# Side-chain replacements in a minibinder against a DUF222 domain-containing protein

The starting design is a 65-residue minibinder that lays its first and third helices against a largely helical surface of a DUF222 domain-containing protein from Actinomycetota.

Target: MRQAGPVRFTEHELTVALTGAAKSVLATQDRSVRKGQRTEDEAWEALSRFERFQMLDGLGTQLLPALVALPDVEVTPGERPTFTDAQVRTAVEERLGDERGVRRKALLTARVALVKLALECLPPRQDPDALIVPDHL

Starting design: QLSEDEDFRLYLLFKLIFGGKGDIDISKLTEEQLEYLRKHFSPEYWERFIKFLKKYKEWKKEKKQ

Computed backbone of the complex, before any changes:
């Protein structure tokens, strides 16, 4: 089975990235946050554990195929990986599936934005030996 | 909150093992994948994850009534 070769992200890194994206998505949807009545973090903590997990699961389903399709780049410990807009778009396009026409273009735009949002939330790389499990060993 | 992050880390790891596809089926793991999981996750995390996932599936089912 083929998956991107050496691990580019640890499971911790992906968790932090998806959580940050989920909080941002929640903040755009939450009227209280938009009106400045509560912070993004307050809205996130007001969800139940299962509701937070459901949001993370939903985003993971949408974004993981694209995130693992990103090219393998070298990351200095203490820094985070960066990707060009073209790299992100290519990874997203590769994993969009069967959508066509105007719906495909809209989906591509939305998913690129979500992937970029998740990538901006990545923590600095801490342990070069920490690995995401490959799809085969 | 931190234990929630650990549960999601393990769930995310399983999704990566299955290529981002739907359901996690532990019976389909190779011995190599099982050894990797045993090496990197304690029995306590494994037990907790299985319990959490079971409760999550029940919670989703109740929300659909």
């Amino acid at each position: 089975m083929r998956q991107a070769g050496p691990v580019r992200f640890t499971e911790h890194e992906l968790t932090v990235a998806l959580t940050g994206a989920a909080k941002s998505v929640l903040a755009t949807q939450d009227r209280s946050v938009r009106k400045g009545q509560r912070t993004e973090d307050e809205a996130w903590e007001a969800l139940s554990r299962f509701e937070r997990f459901q949001m993370l699961d939903g985003l993971g389903t949408q974004l993981l195929p694209a995130l693992v399709a990103l090219p393998d780049v070298e990351v200095t410990p203490g820094e985070r990986p960066t990707f060009t807009d073209a790299q992100v778009r290519t990874a997203v396009e590769e994993r969009l599936g069967d959508e066509r026409g105007v719906r495909r273009k809209a989906l591509l735009t939305a998913r690129v934005a979500l992937v970029k949002l998740a990538l901006e939330c990545l923590p600095p790389r801490q342990d070069p030996d920490a690995l995401i499990v490959p799809d085969h060993l | 909150q931190l234990s929630e992050d650990e549960d999601f880390r393990l769930y995310l790891l399983f999704k990566l093992i299955f290529g981002g596809k739907g359901d996690i089926d532990i019976s389909k793991l190779t011995e190599e994948q099982l050894e990797y999981l045993r090496k990197h996750f304690s029995p306590e995390y494994w037990e907790r994850f299985i319990k959490f996932l079971k409760k999550y599936k029940e919670w989703k089912k109740e929300k659909k009534q």

On binder helix 1, Phe8, Tyr11 and Leu12 cover a hydrophobic patch that includes target Leu14, Leu18, Phe53, Leu56 and Leu64. Salt bridges surround it, joining binder Glu4, Asp7, Arg9 and Lys15 to target Arg52, Arg49, Glu11 and Asp57, respectively. On helix 3, binder Phe52, Lys55, Tyr56 and Trp59 gather around target Phe50.

All structures and binding effects here are computed, not measured. Each design is made from, and compared with, the best so far, called the parent.

## Design 1

Introduced into the parent, E4R + D7P + Y56L produces a large predicted loss in binding. No reliable pose emerges, so any explanation rests on the old contacts. The acidic partners of target Arg52 and Arg49 disappear, proline probably distorts helix 1, and leucine replaces a ring that lay against target Phe50, Phe53 and Gln54.

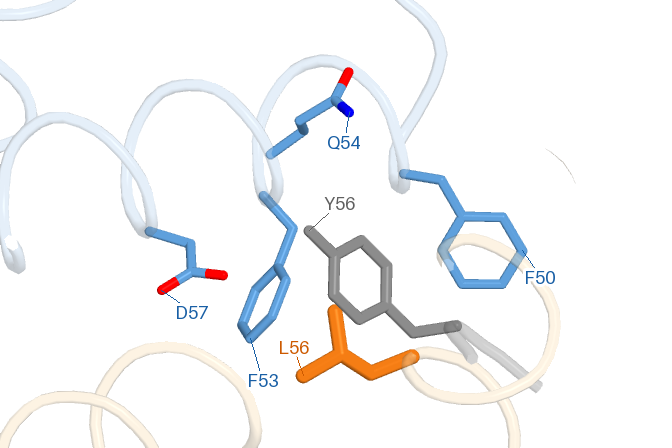
Y56L, overlaid on the parent's pose, is shown with the old side chain gray, the new one orange, and target Phe50, Phe53 and Gln54 blue. These views use one predicted model apiece and draw its polar contacts as dashes; the text counts only contacts that most of the models share.

## Design 2

The R9W + L13F + F18H variant's predicted affinity is lower than the parent's, and its placement is uncertain. Binder Leu13 and Phe18 had little or no target contact, so a plausible cause is that tryptophan cannot keep binder Arg9's salt bridge to target Glu11.

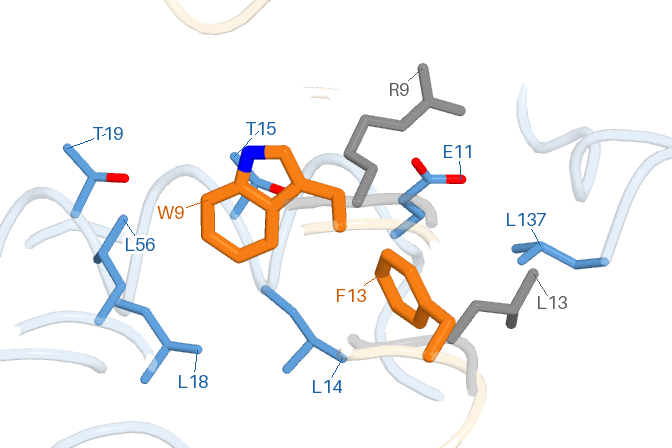
R9W and L13F are shown with target Glu11, Leu14, Thr15 and Leu137.

## Design 3

For D7E + L16M + W59Y, modelled binding deteriorates sharply, leaving no dependable pose. These conservative replacements offer no clear explanation, although tyrosine may cover target Phe50, Glu51 and Gln54 less fully than binder Trp59 does.

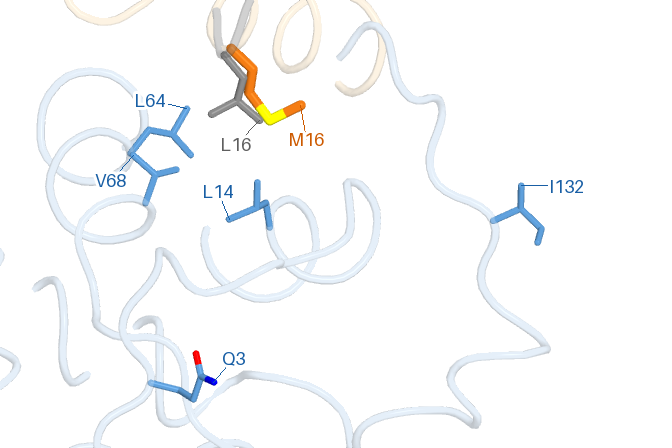
L16M is shown with target Leu14, Leu64 and Val68.

## Design 4

Should R9W + Y11K + W59R be made, recognition of the target is expected to deteriorate greatly. The binder's position is unresolved. Positive charges replace rings that rested on target Phe53 and Phe50, and the bridge to target Glu11 is forfeited, so both binding helices may suffer.

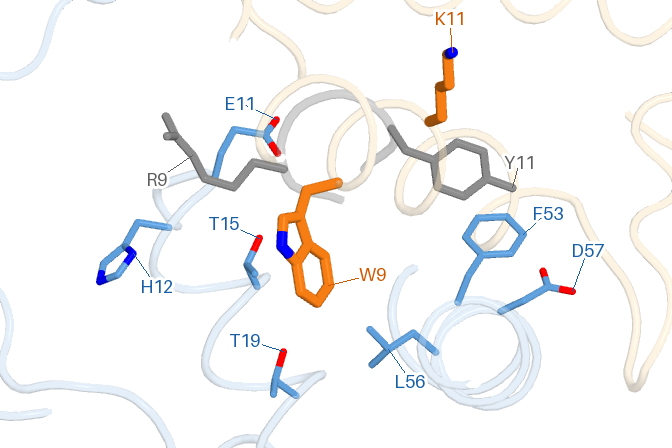
R9W and Y11K are shown with target Glu11, Thr15, Phe53 and Asp57.

## Design 5

In the parent, K15F + F52D produces a large loss in computed binding, with no trustworthy pose. Phenylalanine cannot pair with target Asp57 as binder Lys15 did. Aspartate, small and charged, probably suits target Phe50 and Phe53 much less than binder Phe52.

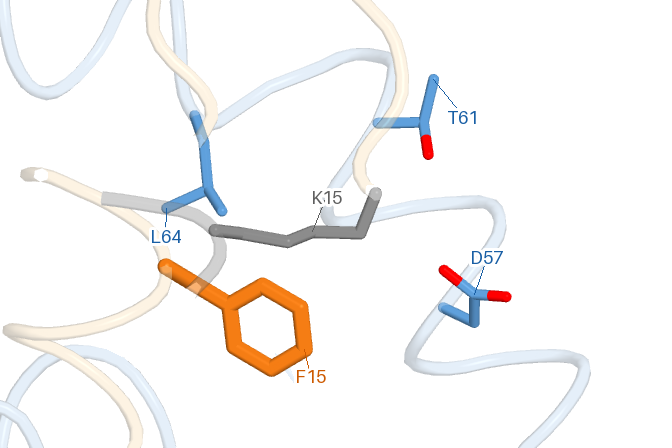
K15F, overlaid on the parent's pose, is shown with target Asp57, Thr61 and Leu64.

## Design 6

The E4W + L12W + F52W variant's modelled affinity is far lower, and it cannot be placed reliably. The salt bridge to target Arg52 is given up, and tryptophan may be too bulky where binder Leu12 met target Leu14 and Leu64, or where binder Phe52 met the target's rings.

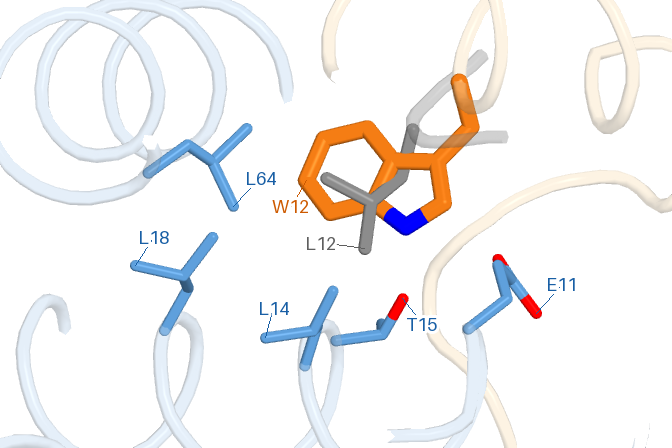
L12W is shown with target Leu14, Leu18 and Leu64.

## Design 7

With L16F + K55L, predicted binding deteriorates and the pose becomes doubtful. Binder Leu16 only grazed target Leu14, Leu64 and Val68, while binder Lys55 lay against target Phe50. Hydrophobic replacements look compatible with both sites, so the contacts leave the loss unexplained.

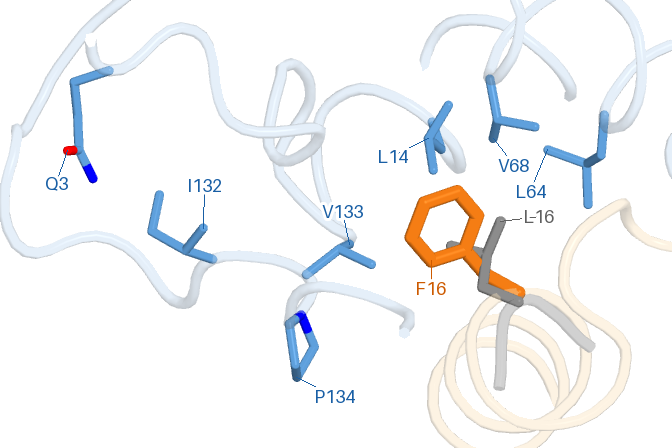
L16F is shown with target Leu14, Leu64 and Val68.

## Design 8

Should L13K + K15R + K55E be made, recognition is predicted to improve. The pose shifts, and binder position 13, which only brushed target Val133, now forms a salt bridge with target Glu11. Binder Arg15 keeps the contacts with target Asp57 and Leu64 and adds a hydrogen bond to target Thr61. Binder Glu55 stays against target Phe50 and pairs with target Arg49.

Better charge matching plausibly outweighs the packing lost between binder Arg9, Tyr36 and Tyr56 and target Glu11, Leu137 and Gln54, respectively. All three replacements carry forward in the new parent.

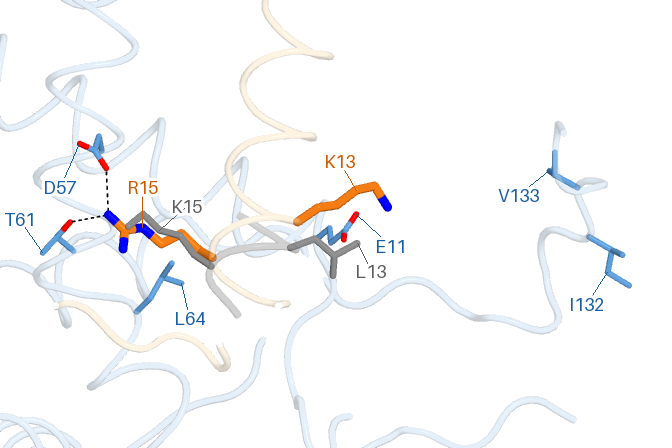
K15R and L13K are shown with target Glu11, Asp57, Thr61 and Leu64.

## Design 9

Introduced into this parent, G19V + F52I produces a predicted loss in binding. Val19, in a binder loop, gains packing against target Pro65 and Val68. However, binder Ile52 only skims target Phe50, whereas phenylalanine engaged both it and Phe53, and binder Lys63 loses a hydrogen bond to target Gln54. These losses may outweigh the gain.

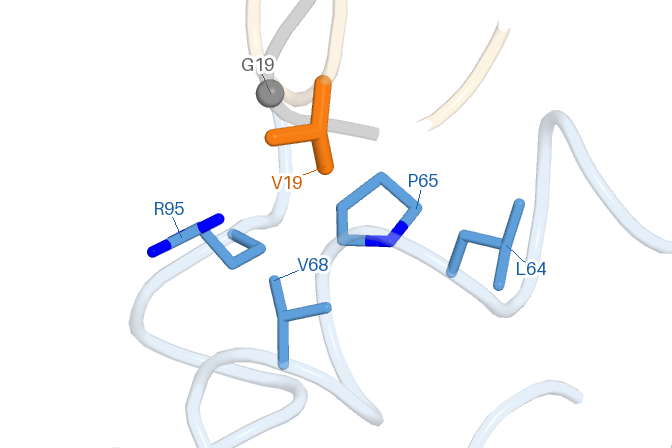
G19V, with the parent overlaid on the new pose, is shown with target Leu64, Pro65 and Val68.

## Design 10

The R9E + G19L + I26L variant's computed affinity is lower than the parent's. The contacts do not explain this: binder Glu9 reaches target Thr15, binder Leu19 reaches target Leu64, Pro65 and Val68, and binder loop position 26 still meets target Phe53. Possibly the loop needs glycine's flexibility, or target Glu11 repels the new acid.

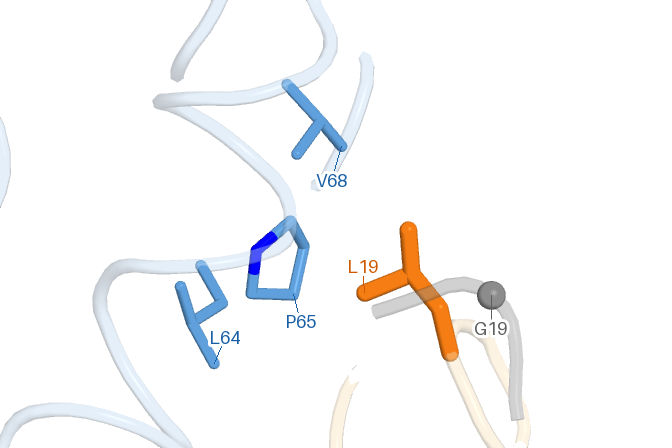
G19L is shown with target Leu64, Pro65 and Val68.

## Design 11

For R9E + Y11F + Y56Q, modelled binding deteriorates steeply, without a credible pose. Phenylalanine lacks the hydroxyl that lets binder Tyr11 hydrogen-bond to target Asp57, and glutamine removes a ring from target Phe50 and Phe53. Either change, or the charge reversal at binder position 9, could contribute.

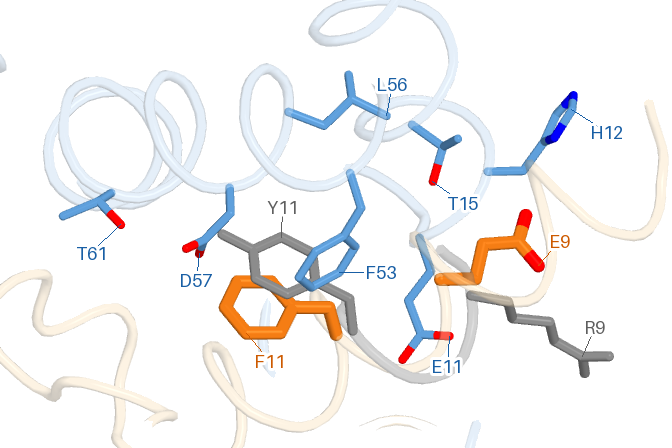
Y11F and R9E are shown with target Glu11, Thr15, Phe53 and Asp57.

## Design 12

Should E4N + R15K + F52V be made, recognition is expected to deteriorate. Binder Lys15 retains all of arginine's contacts, including the bond to target Thr61. The likelier causes are that neutral binder Asn4 loses the bridge to target Arg52 and the smaller binder Val52 no longer reaches target Phe50.

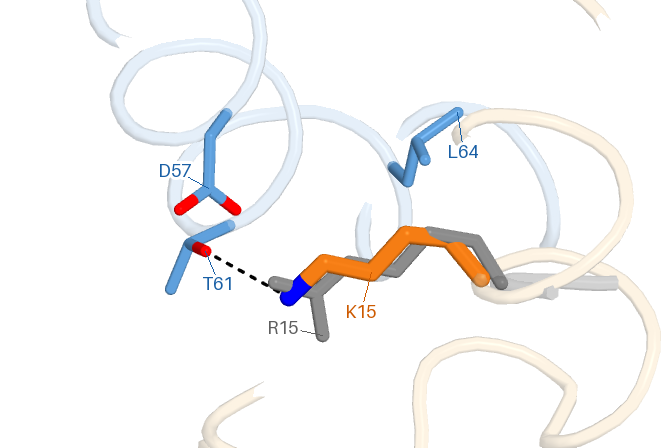
R15K is shown with target Asp57, Thr61 and Leu64.

## Design 13

Placed in the parent, Y11E + F52Y produces a large predicted loss in binding, and the pose is indeterminate. Glutamate would bring a like charge beside target Asp57, while tyrosine adds a hydroxyl that may fit poorly against target Phe50 and Phe53.

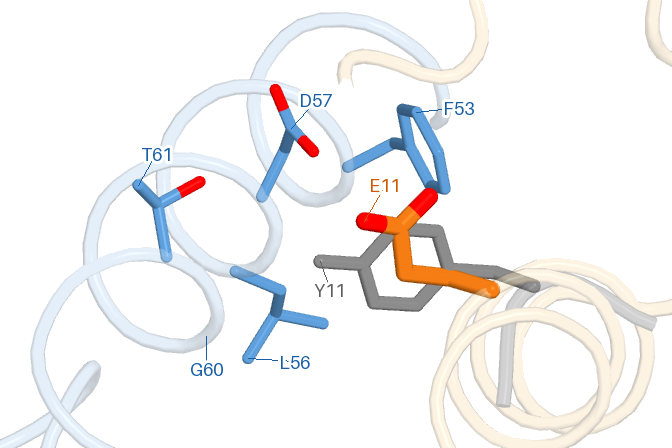
Y11E is shown with target Phe53, Leu56 and Asp57.

## Design 14

The Y11A + E55D variant's predicted affinity is about the same as that of the parent, which is retained. Binder Ala11 still touches target Phe53 but loses the hydrogen bonds to target Asp57. The shorter binder Asp55 stays on target Phe50 but releases target Arg49. These polar contacts therefore appear dispensable here.

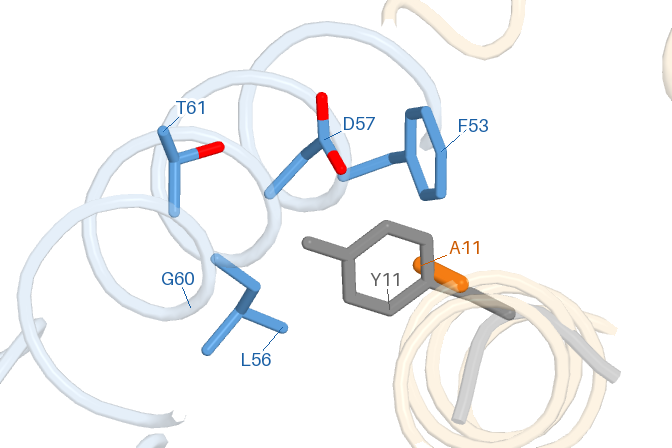
Y11A is shown with target Phe53, Leu56 and Asp57.

## Design 15

With Q1K + L12N + F52Y, computed binding deteriorates severely, and no convincing pose remains. Binder Gln1 had no lasting contact. Polar asparagine probably substitutes poorly for binder Leu12 against target Leu14, Thr15 and Leu64, and binder Tyr52 may again be unfavorable.

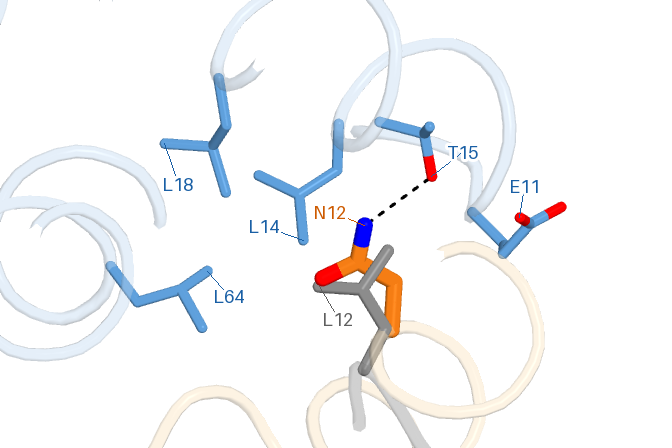
L12N is shown with target Leu14, Thr15 and Leu64.

## Design 16

Should D7E + L12I be made, recognition is predicted to improve greatly. Binder Glu7 keeps the salt bridge to target Arg49 with a longer reach. Binder Ile12 retains target Leu14 and Thr15 but exchanges target Leu64 for Glu11. Nearby, binder Phe8 leaves target Leu18 for Arg52 and Phe53, and binder Arg9 gains target Thr15. Helix 1 seems to seat better, though neither replacement can be credited alone. Both are kept.

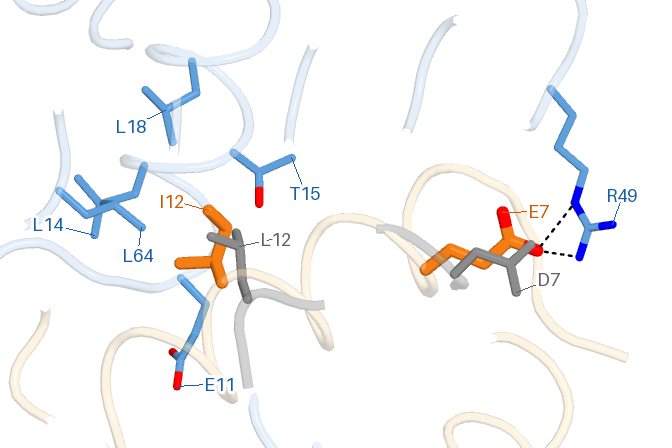
L12I and D7E are shown with target Glu11, Leu14, Thr15 and Arg49.

## The final design and what the target favors

Design 16 is the best overall. It carries D7E + L12I + L13K + K15R + K55E, has a confidently modelled interface, and is predicted to bind far better than the start.

Final design: QLSEDEEFRLYIKFRLIFGGKGDIDISKLTEEQLEYLRKHFSPEYWERFIKFLKEYKEWKKEKKQ

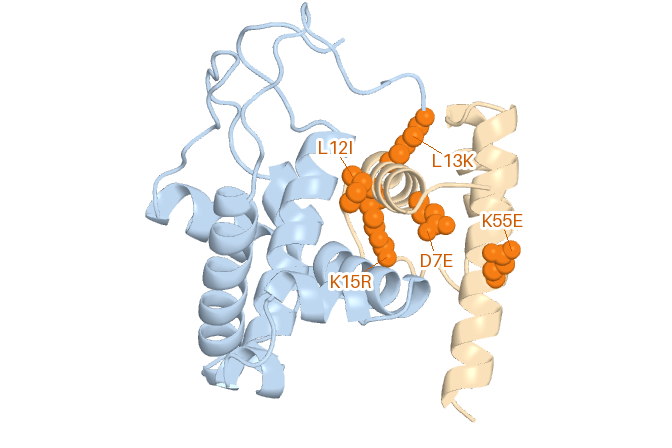
The final complex is shown with the target pale blue, the binder pale orange and the side chains that differ from the start as orange spheres.

The predictions favor an aromatic core, with binder Phe8 against target Phe53 and Leu56, and binder Phe52, Tyr56 and Trp59 around target Phe50. Every design replacing one of those last three fares worse, though always alongside other replacements; Phe8 is never varied. Binder position 12 appears to suit a medium aliphatic side chain, with isoleucine in the best design.

Around this core, the predictions favor complementary charges: acids at binder positions 4 and 7 for target Arg52 and Arg49, and bases at 13 and 15 near target Glu11 and Asp57. In the final model, binder Lys13 and Glu55 keep their packing without their earlier salt bridges, while binder Arg9, Lys13 and Tyr45 engage the target's tail, from Asp135 to Leu137.

Binder position 11 can accept alanine, but designs with a charge there fare poorly. Other choices to avoid in the binder, all inferred from combined replacements, are proline in helix 1, tryptophan or asparagine at position 12, and larger hydrophobic residues in place of Gly19.